# Mutations in an antibody Fv directed at a RidA family protein

An arginine in a loop near the N terminus marks the site examined here, on a RidA family protein from Pseudomonadota. The site also takes in further basic loop residues, several aspartates and a helical face bearing lysines.

Target sequence: MIKRHRKHRIMHGAVEHNGVLYVGGHAADDISLGMKEQTRQICGKLDKLLAELDSDKSRILSARIYLSDMTRKEEMNEAWLEWIDGDDLPSRATIGGVDLGDPRRLIEVVIIAAKA

Starting Fv: VH: DVQLQESGPSLVKPSQTLSLTCSVTGDYDKSGAWSWIRKFPGNRLEYMGFVNGSGKAYYNPSLKSRISITRDTSKNQYYLDLNSVTTEDTATYYCANAVAEYWGQGTLVTVSA VL: DIVLTQSPATLSVTPGNSVSLSCRASQSVDEDLHWYQQKSHESPRLLIKYASNLDSGIPSRFSGSGSGTDFTLSINSVETEDFGMYFCQQDNTFPDTFGGGTKLEIK

Co-folded model of the target and the binder:
Amino acid sequence: MIKRHRKHRIMHGAVEHNGVLYVGGHAADDISLGMKEQTRQICGKLDKLLAELDSDKSRILSARIYLSDMTRKEEMNEAWLEWIDGDDLPSRATIGGVDLGDPRRLIEVVIIAAKA
Amino acid sequence: DVQLQESGPSLVKPSQTLSLTCSVTGDYDKSGAWSWIRKFPGNRLEYMGFVNGSGKAYYNPSLKSRISITRDTSKNQYYLDLNSVTTEDTATYYCANAVAEYWGQGTLVTVSA
Amino acid sequence: DIVLTQSPATLSVTPGNSVSLSCRASQSVDEDLHWYQQKSHESPRLLIKYASNLDSGIPSRFSGSGSGTDFTLSINSVETEDFGMYFCQQDNTFPDTFGGGTKLEIK
């Protein structure tokens, strides 16, 4: 059975099937901030969404991180490692040079997670 | 047809613990998250926190360590404990599901000596 | 915390006329903005979820629009049963927050 959460105009924020959450892309609330701060905001939004769907960051299976400027990757890594414990790190790919629609939007994150 | 009913004392003395129960009846998603929200005199609403399907709870930082939200799924009950209350905790307390499609009737709790 | 500013605080309207209520967020909340109605001595009632999705059983004279920081609840041809308080809520960023409300009253 497929469950759909957070219905937006052109997508759902998360889709659930067989105990797996397919989470839509997340960007920061305030894109005037630097890479580290934008990453922290995304992590906080993911914490809330996962918690509401009976999951948590230790259950993230896969993360795709899209950066507009790859030279700022280590700033993102600092916020990421503050957020998730080393023993719980998911598989991850980081892709740079991406047009995220607004030049101030530095990062977008897509995850897949397991439910509890 | 889901129904929520809050229960507990309507009067609590300062420094005591406010304890409320939300009882849920009807065919509802027991794996979902359940929230407590309060409405102060003057119509200000405050989201207090929620408990998810596995029993993990998340709290508004404004309540710091005073709040506890728990659940007993076998009884279809959700609980709020708020410690060390003051007159500023006087409010109508509601239980609700996440994206509050269903709200309880609300219970007014007055904190006074 | 994300501050939701609702305007106007009070809106007086003659039944049959249309109105728009505003909710502005201090930061983007994407489409994660919901609207509630609360009449005297009643619990809040969900009207619109995720900016524009009418909840089941809500009359079609209600509609919502917006994304990001600026949101509008519109009521086409206000009926006497529509008078009361209207609140917006965001659940994009924890903790969830509510606006201060708009009182819709008879002119």
């Amino acid at each position: 059975m497929i469950k759909r959460h957070r219905k937006h105009r052109i997508m759902h924020g998360a889709v659930e099937h067989n105990g797996v959450l397919y989470v839509g892309g997340h960007a920061a609330d305030d894109i005037s901030l630097g890479m580290k701060e934008q990453t922290r905001q995304i992590c906080g939004k993911l914490d809330k969404l996962l918690a509401e769907l009976d999951s948590d960051k230790s259950r993230i299976l896969s993360a795709r991180i899209y950066l507009s400027d790859m030279t700022r990757k280590e700033e993102m890594n600092e916020a990421w490692l503050e957020w998730i414990d080393g023993d719980d790190l998911p598989s991850r790919a980081t892709i740079g040079g991406v047009d995220l629609g607004d030049p101030r939007r530095l990062i977008e994150v897509v995850i897949i997670a397991a439910k509890a | 047809d889901v129904q929520l009913q809050e229960s507990g004392p309507s009067l609590v003395k300062p420094s005591q613990t406010l304890s409320l129960t939300c009882s849920v009846t009807g065919d509802y998603d027991k794996s979902g998250a359940w929230s407590w929200i309060r409405k102060f005199p003057g119509n200000r609403l405050e989201y207090m926190g929620f408990v998810n399907g596995s029993g993990k709870a998340y709290y508004n930082p404004s309540l710091k360590s005073r709040i506890s939200i728990t659940r007993d799924t076998s009884k279809n009950q959700y609980y709020l404990d708020l410690n060390s209350v003051t007159t500023e905790d006087t409010a109508t307390y509601y239980c609700a599901n996440a994206v509050a499609e269903y709200w309880g009737q609300g219970t007014l709790v007055t904190v006074s000596a | 915390d994300i501050v939701l500013t609702q305007s106007p605080a009070t809106l007086s309207v003659t039944p049959g006329n249309s109105v728009s209520l505003s909710c502005r967020a201090s930061q983007s909340v994407d489409e994660d903005l919901h609207w509630y109605q609360q009449k005297s001595h009643e619990s809040p009632r969900l009207l619109i979820k995720y900016a524009s999705n009418l909840d089941s059983g809500i009359p079609s004279r209600f509609s919502g629009s917006g994304s990001g920081t600026d949101f509008t609840l519109s009521i086409n041809s206000v009926e006497t049963e529509d008078f009361g308080m209207y609140f917006c809520q965001q659940d994009n960023t924890f903790p969830d927050t509510f606006g201060g409300g708009t009182k819709l009253e008879i002119k």

All structures and binding effects described here are computational predictions, with no experimental measurement behind them. HC and LC denote the antibody's heavy and light chains, and numbering is sequential along each chain. In the starting model, the arginine, target R6, forms salt bridges with LC D32 and LC D91.

## HC F50Q and HC Y58F

In CDR-H2, HC F50 rests against target A51 and E52, and HC Y58 against target A51. Mutating both is predicted to be severely damaging. The variant cannot be placed reliably on the target. Lost aromatic packing at HC position 50 may contribute, but the two effects cannot be separated.

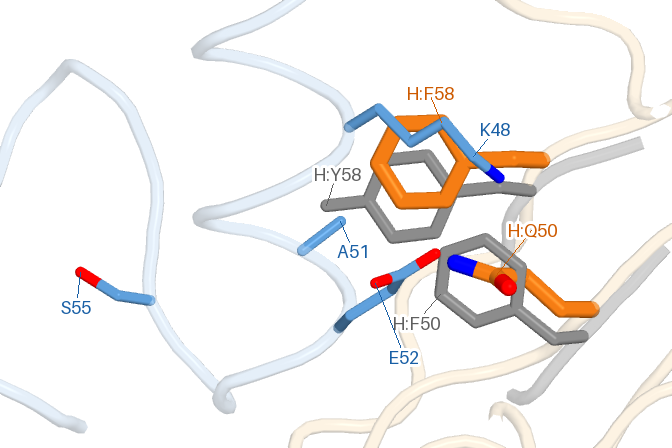
HC F50Q and HC Y58F near target K48, A51, E52 and S55, with old side chains gray, new ones orange and target residues blue. Dashes in these pictures mark polar contacts in a single prediction; the text counts only contacts that most of the models share.

## HC S54N and LC N92Q

HC S54 in CDR-H2 hydrogen-bonds to target D54 through backbone and side chain, while LC N92 in CDR-L3 grazes target R6, D29, K45 and K48. The variant is far inferior by the score. Both side chains grow, but no dependable binding model emerges to explain the result.

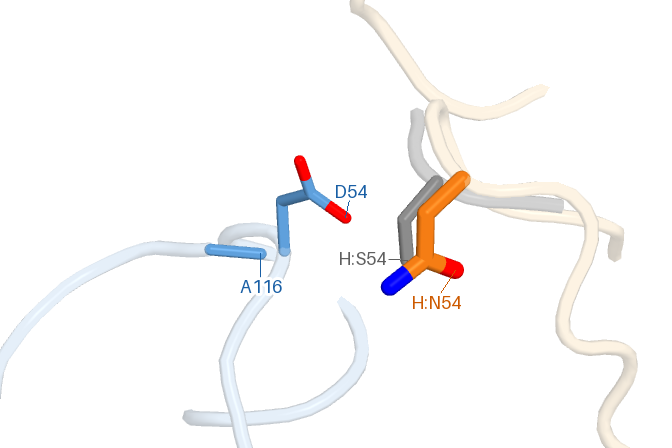
HC S54N beside target D54 and A116, with the variant superimposed on the earlier pose.

## LC T93S

LC T93 in CDR-L3 hydrogen-bonds to target D29. Serine is predicted to be tolerated, with no clear gain, and is not kept. The bond persists, suggesting that the methyl group is dispensable.

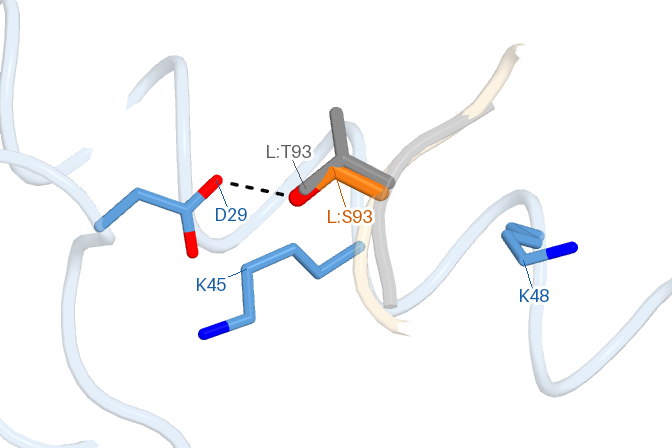
LC T93S with target D29, K45 and K48.

## LC E31D

LC E31 in CDR-L1 lies along target H8 and R9 and hydrogen-bonds to the latter's backbone. Shortening it is predicted to destabilize the complex greatly. Aspartate bonds to target H8 instead, and LC D32 loses its links to target R6 and H8. With charge unchanged, reach appears to matter.

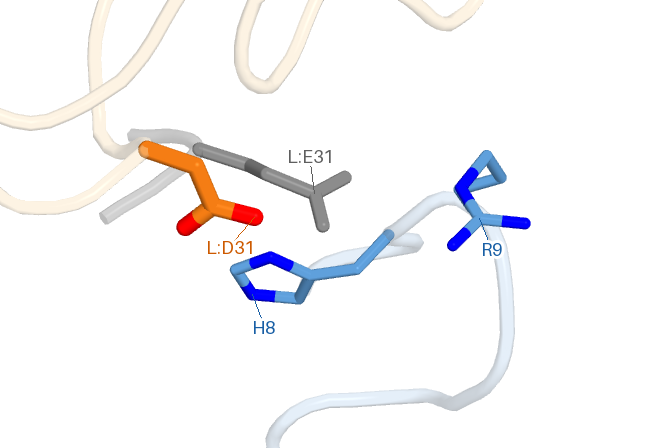
LC E31D with target H8 and R9.

## LC E31T and LC N53Y

LC E31 contacts target H8 and R9, while LC N53 in CDR-L2 touches target K7 and bonds to its backbone. Together the mutations are inferior by the score. Tyrosine bonds to target K7 and lies against K7 and R9, but threonine makes no lasting contact, and LC D32 again loses its partners. These losses may outweigh the new packing.

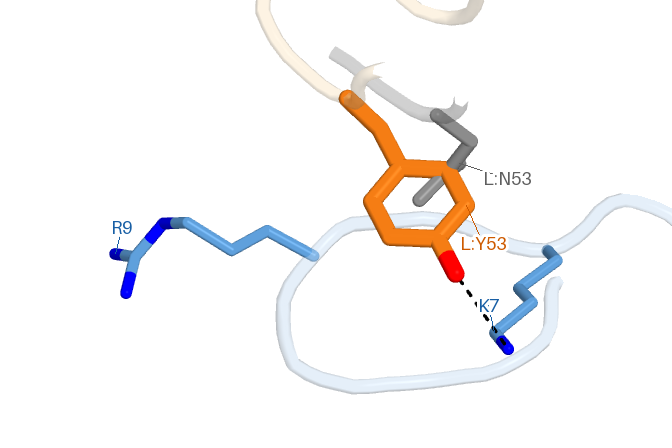
LC N53Y with target K7 and R9.

## HC Y58T

The ring of HC Y58 leans on target A51. Threonine is predicted to be advantageous, and this variant becomes the best design so far. The smaller residue only brushes target A51, while the LC D91 backbone gains a hydrogen bond to target K48. Removing bulk may let the Fv settle better against the helix.

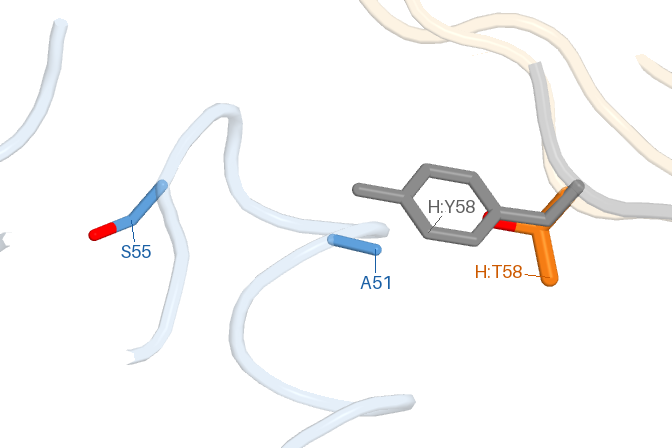
HC Y58T with target A51 and S55.

## HC N52T

HC N52 in CDR-H2 hydrogen-bonds to the backbone of target A51 and touches target D54. The mutation is predicted to be highly damaging. Threonine contacts target E52 and bonds to target D54, but the backbone bond is gone, as is the link from LC D91 to target K48. Asparagine's amide probably helps position the helix.

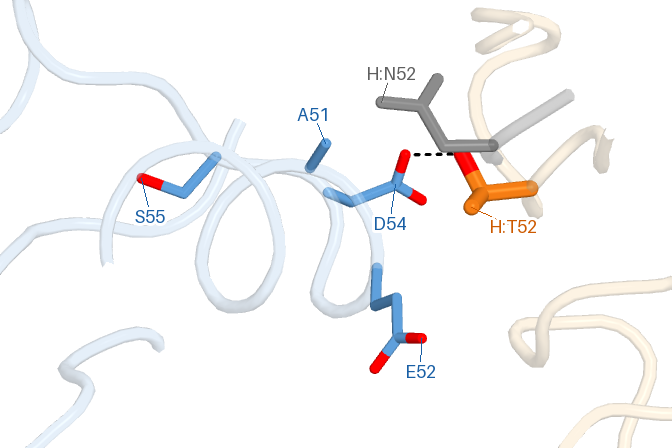
HC N52T with target A51, E52, D54 and S55.

## LC T93H

LC T93 offers its hydroxyl to target D29. By the score, histidine is inferior. It retains a hydrogen bond and adds packing against target D29 and K45, but LC D30 now sits near target D29. Repulsion between these acids may be the cost of accommodating the ring.

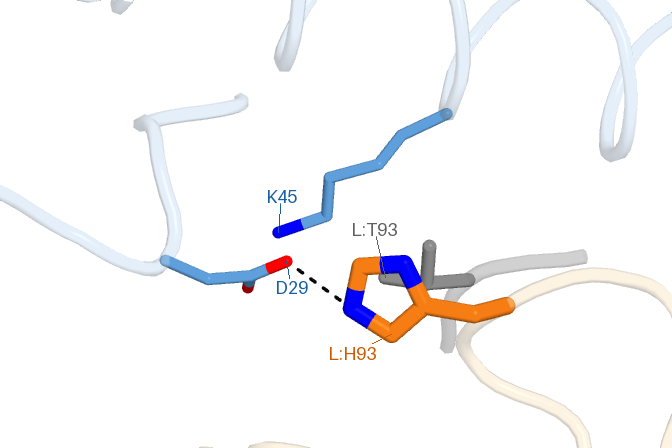
LC T93H with target D29 and K45.

## HC S54H

HC S54 engages target D54 with its hydroxyl and backbone. Histidine is predicted to destabilize the complex. The backbone bond survives, while packing against target D54 and A116 replaces the hydroxyl bond. A small side chain seems better suited to this turn.

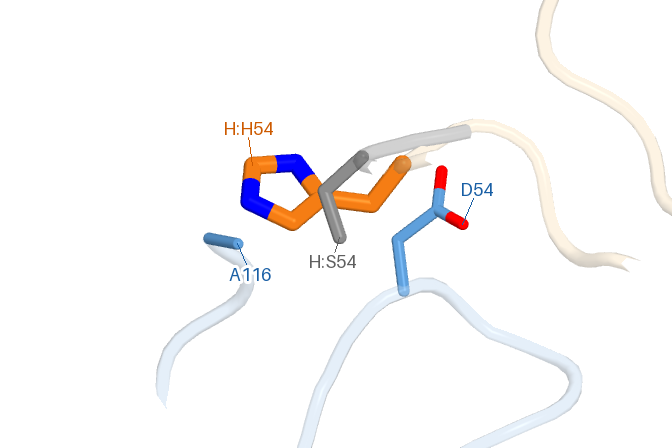
HC S54H with target D54 and A116.

## HC A98G and LC T93S

HC A98 in CDR-H3 has no consistent target contact, and LC T93 bonds to target D29. The pair is predicted to stabilize the complex, and both join HC Y58T in the best design so far. Serine keeps the bond, glycine makes no steady contact, and LC D30 gains packing against target H8. Because LC T93S alone is neutral in the starting design, an indirect glycine effect is plausible, though no variant isolates it.

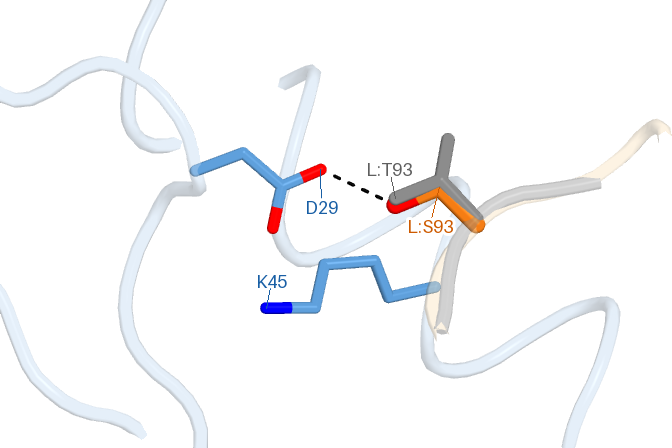
LC T93S with target D29 and K45.

## HC G53R and LC Y50M

HC G53 in CDR-H2 scarcely reaches target D54, whereas LC Y50 in CDR-L2 spans target R6, K7 and H8. This variant is far inferior by the score. Methionine keeps those partners, and arginine forms a salt bridge with target D54. However, the Fv shifts, breaking the backbone-mediated bonds of HC N52 and HC S54. The displacement may cost more than the bridge supplies, but neither mutation can be singled out.

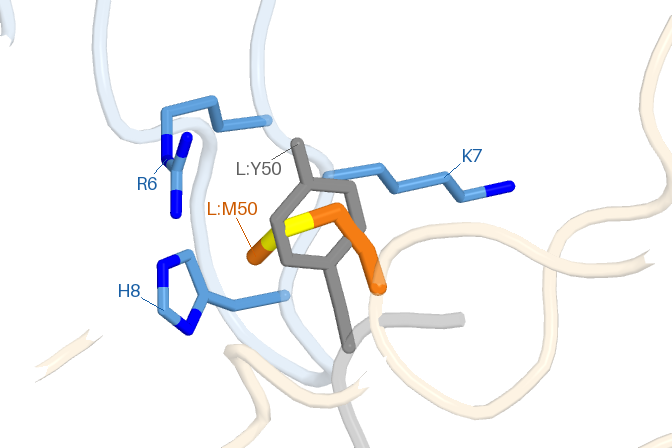
LC Y50M with target R6, K7 and H8.

## LC Y50S

LC Y50 covers the target loop from R6 to H8. Serine is predicted to be damaging. It bonds to the backbone of target K7 but gives up the packing, and LC S28 and LC D30 also lose packing contacts. A broad side chain likely serves this loop better than an added hydrogen bond.

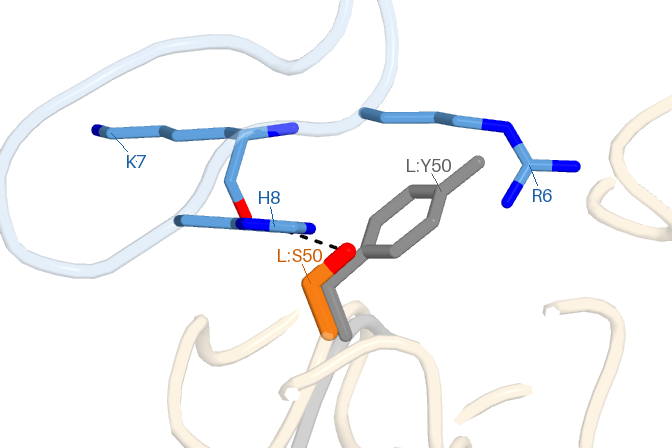
LC Y50S with target R6, K7 and H8.

## LC N92F

In the best design so far, LC N92 hydrogen-bonds to target D29. Phenylalanine is predicted to destabilize the complex strongly. Its ring lies against target D29 and K45 but cannot supply that bond, probably leaving nonpolar bulk where charged groups need polar partners or water.

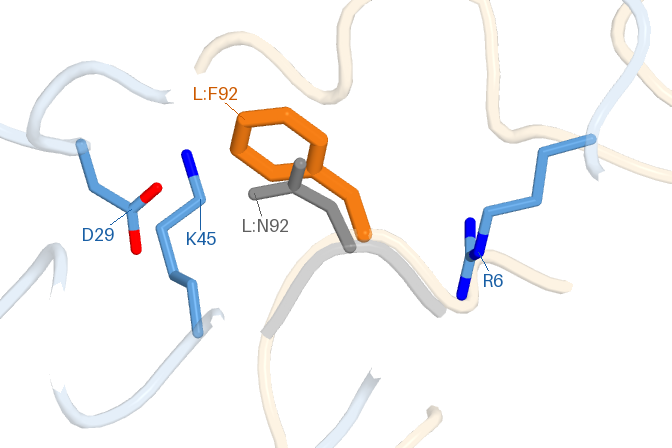
LC N92F with target R6, D29 and K45.

## HC S54T and LC D96R

HC S54 bonds to target D54, and LC D96 in CDR-L3 pairs with target K48 while lying near the like-charged target E52. The combination is predicted to be tolerated, scoring about the same, and is not carried forward. Arginine forms a salt bridge with target E52. Threonine only rests against target D54, which gains bonds from the HC G32 and HC G53 backbones. Gains and losses may cancel.

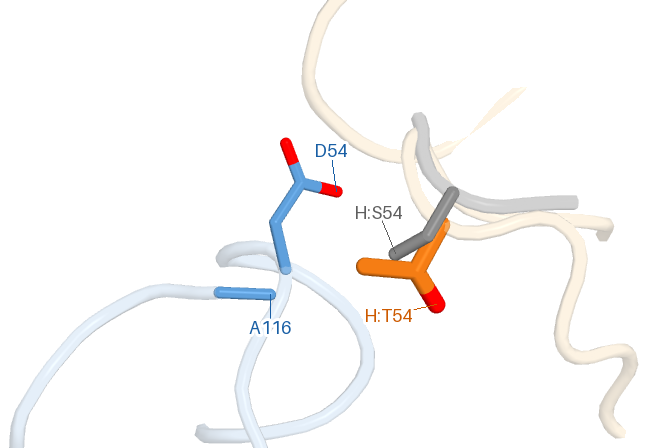
HC S54T with target D54 and A116.

## LC D91Q

LC D91 in CDR-L3 forms a salt bridge with target R6 and bonds through its backbone to target R6 and K48, although acidic target E52 is close. Glutamine is predicted to be severely damaging. The Fv docks differently, with the new residue just reaching target D102 and R104. The charge pair with target R6 appears to anchor the original orientation.

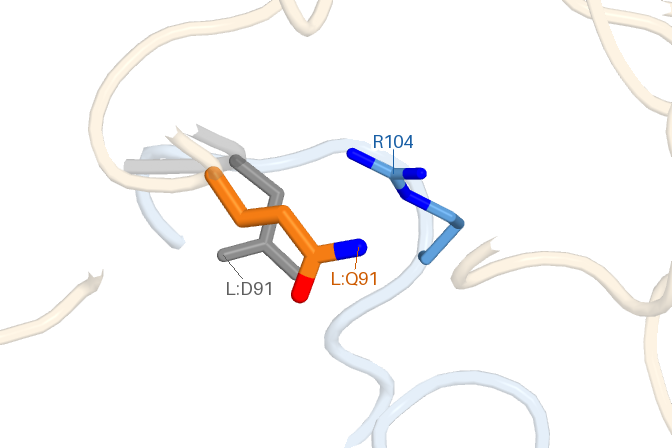
LC D91Q near target R104, with the earlier binder superimposed on the new pose.

## LC N53D

LC N53 hydrogen-bonds to the backbone of target K7. The aspartate variant is far inferior by the score. That bond disappears, as does the one between LC N92 and target D29. Although the loop is basic, its backbone probably needs a hydrogen-bond donor here, which a carboxylate lacks.

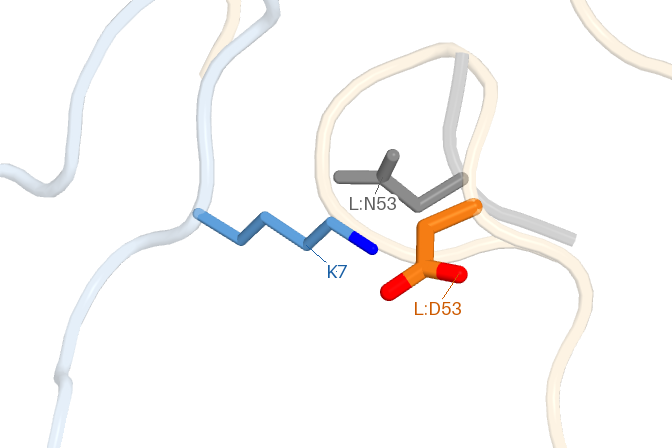
LC N53D with target K7.

## LC F94L

LC F94 in CDR-L3 lies against target K48. Leucine is superior by the score and enters the best design so far. It preserves that packing, and LC D96 is no longer close to target E52. The smaller hydrophobic residue may ease this repulsion while still covering the lysine's aliphatic stem.

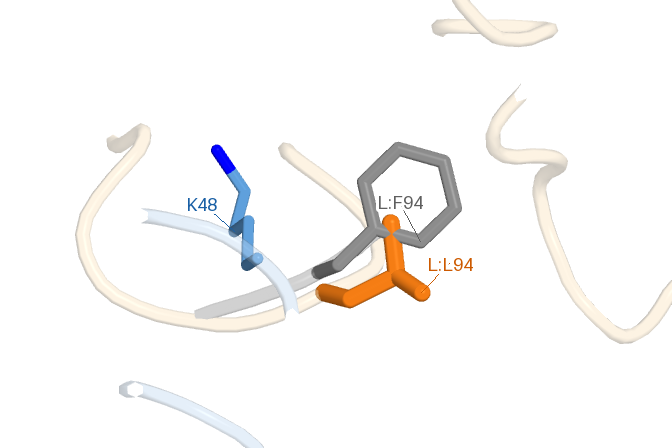
LC F94L with target K48.

## LC D96Y

LC D96 holds a salt bridge to target K48. Tyrosine is predicted to destabilize the complex. It rests on target K48 and bonds to target E52, but the bridge is lost, along with LC Q27 packing and the backbone bond between LC S28 and target D29. Given the tolerated arginine variant, this position may prefer a charge able to pair with either helix residue.

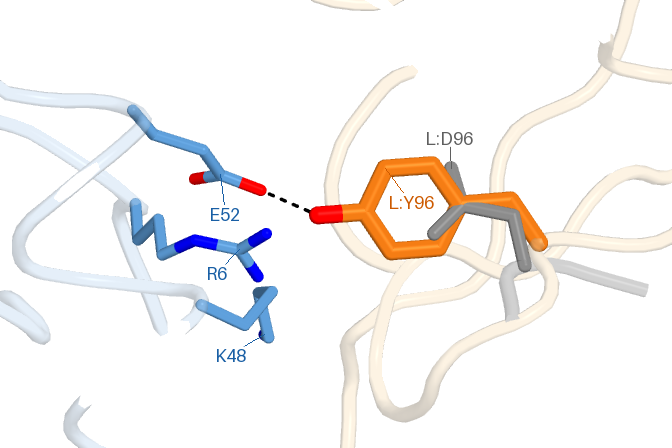
LC D96Y with target R6, K48 and E52.

## The resulting design and the preferences of the site

The best design overall carries HC Y58T, HC A98G, LC T93S and LC F94L. It is far superior to the start by the score, and its interface is modelled with confidence.

Final Fv: VH: DVQLQESGPSLVKPSQTLSLTCSVTGDYDKSGAWSWIRKFPGNRLEYMGFVNGSGKATYNPSLKSRISITRDTSKNQYYLDLNSVTTEDTATYYCANGVAEYWGQGTLVTVSA VL: DIVLTQSPATLSVTPGNSVSLSCRASQSVDEDLHWYQQKSHESPRLLIKYASNLDSGIPSRFSGSGSGTDFTLSINSVETEDFGMYFCQQDNSLPDTFGGGTKLEIK

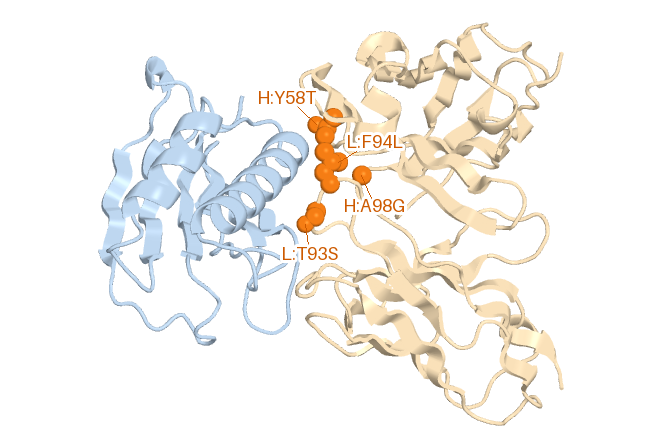
The final complex, with the target pale blue, the Fv pale orange and side chains that differ from the start as orange spheres.

The predictions favor acids at LC D32 and LC D91 around target R6. The rest of that loop is best served by the reach of LC E31, the aromatic face of LC Y50 and the amide of LC N53. Target D29 suits compact polar partners, LC N92 and LC S93, alongside the LC S28 backbone.

On the helix, the models favor leucine at LC position 94 and a salt bridge from LC position 96. HC F50 and HC N52 hold the region around target A51, with threonine preferred to tyrosine at HC position 58 and a small hydroxyl residue at HC position 54 facing target D54. The predictions disfavor rings at LC positions 92, 93 and 96 or HC position 54, removal of the LC D91 charge, and even conservative mutations that sacrifice hydrogen bonds to the target backbone.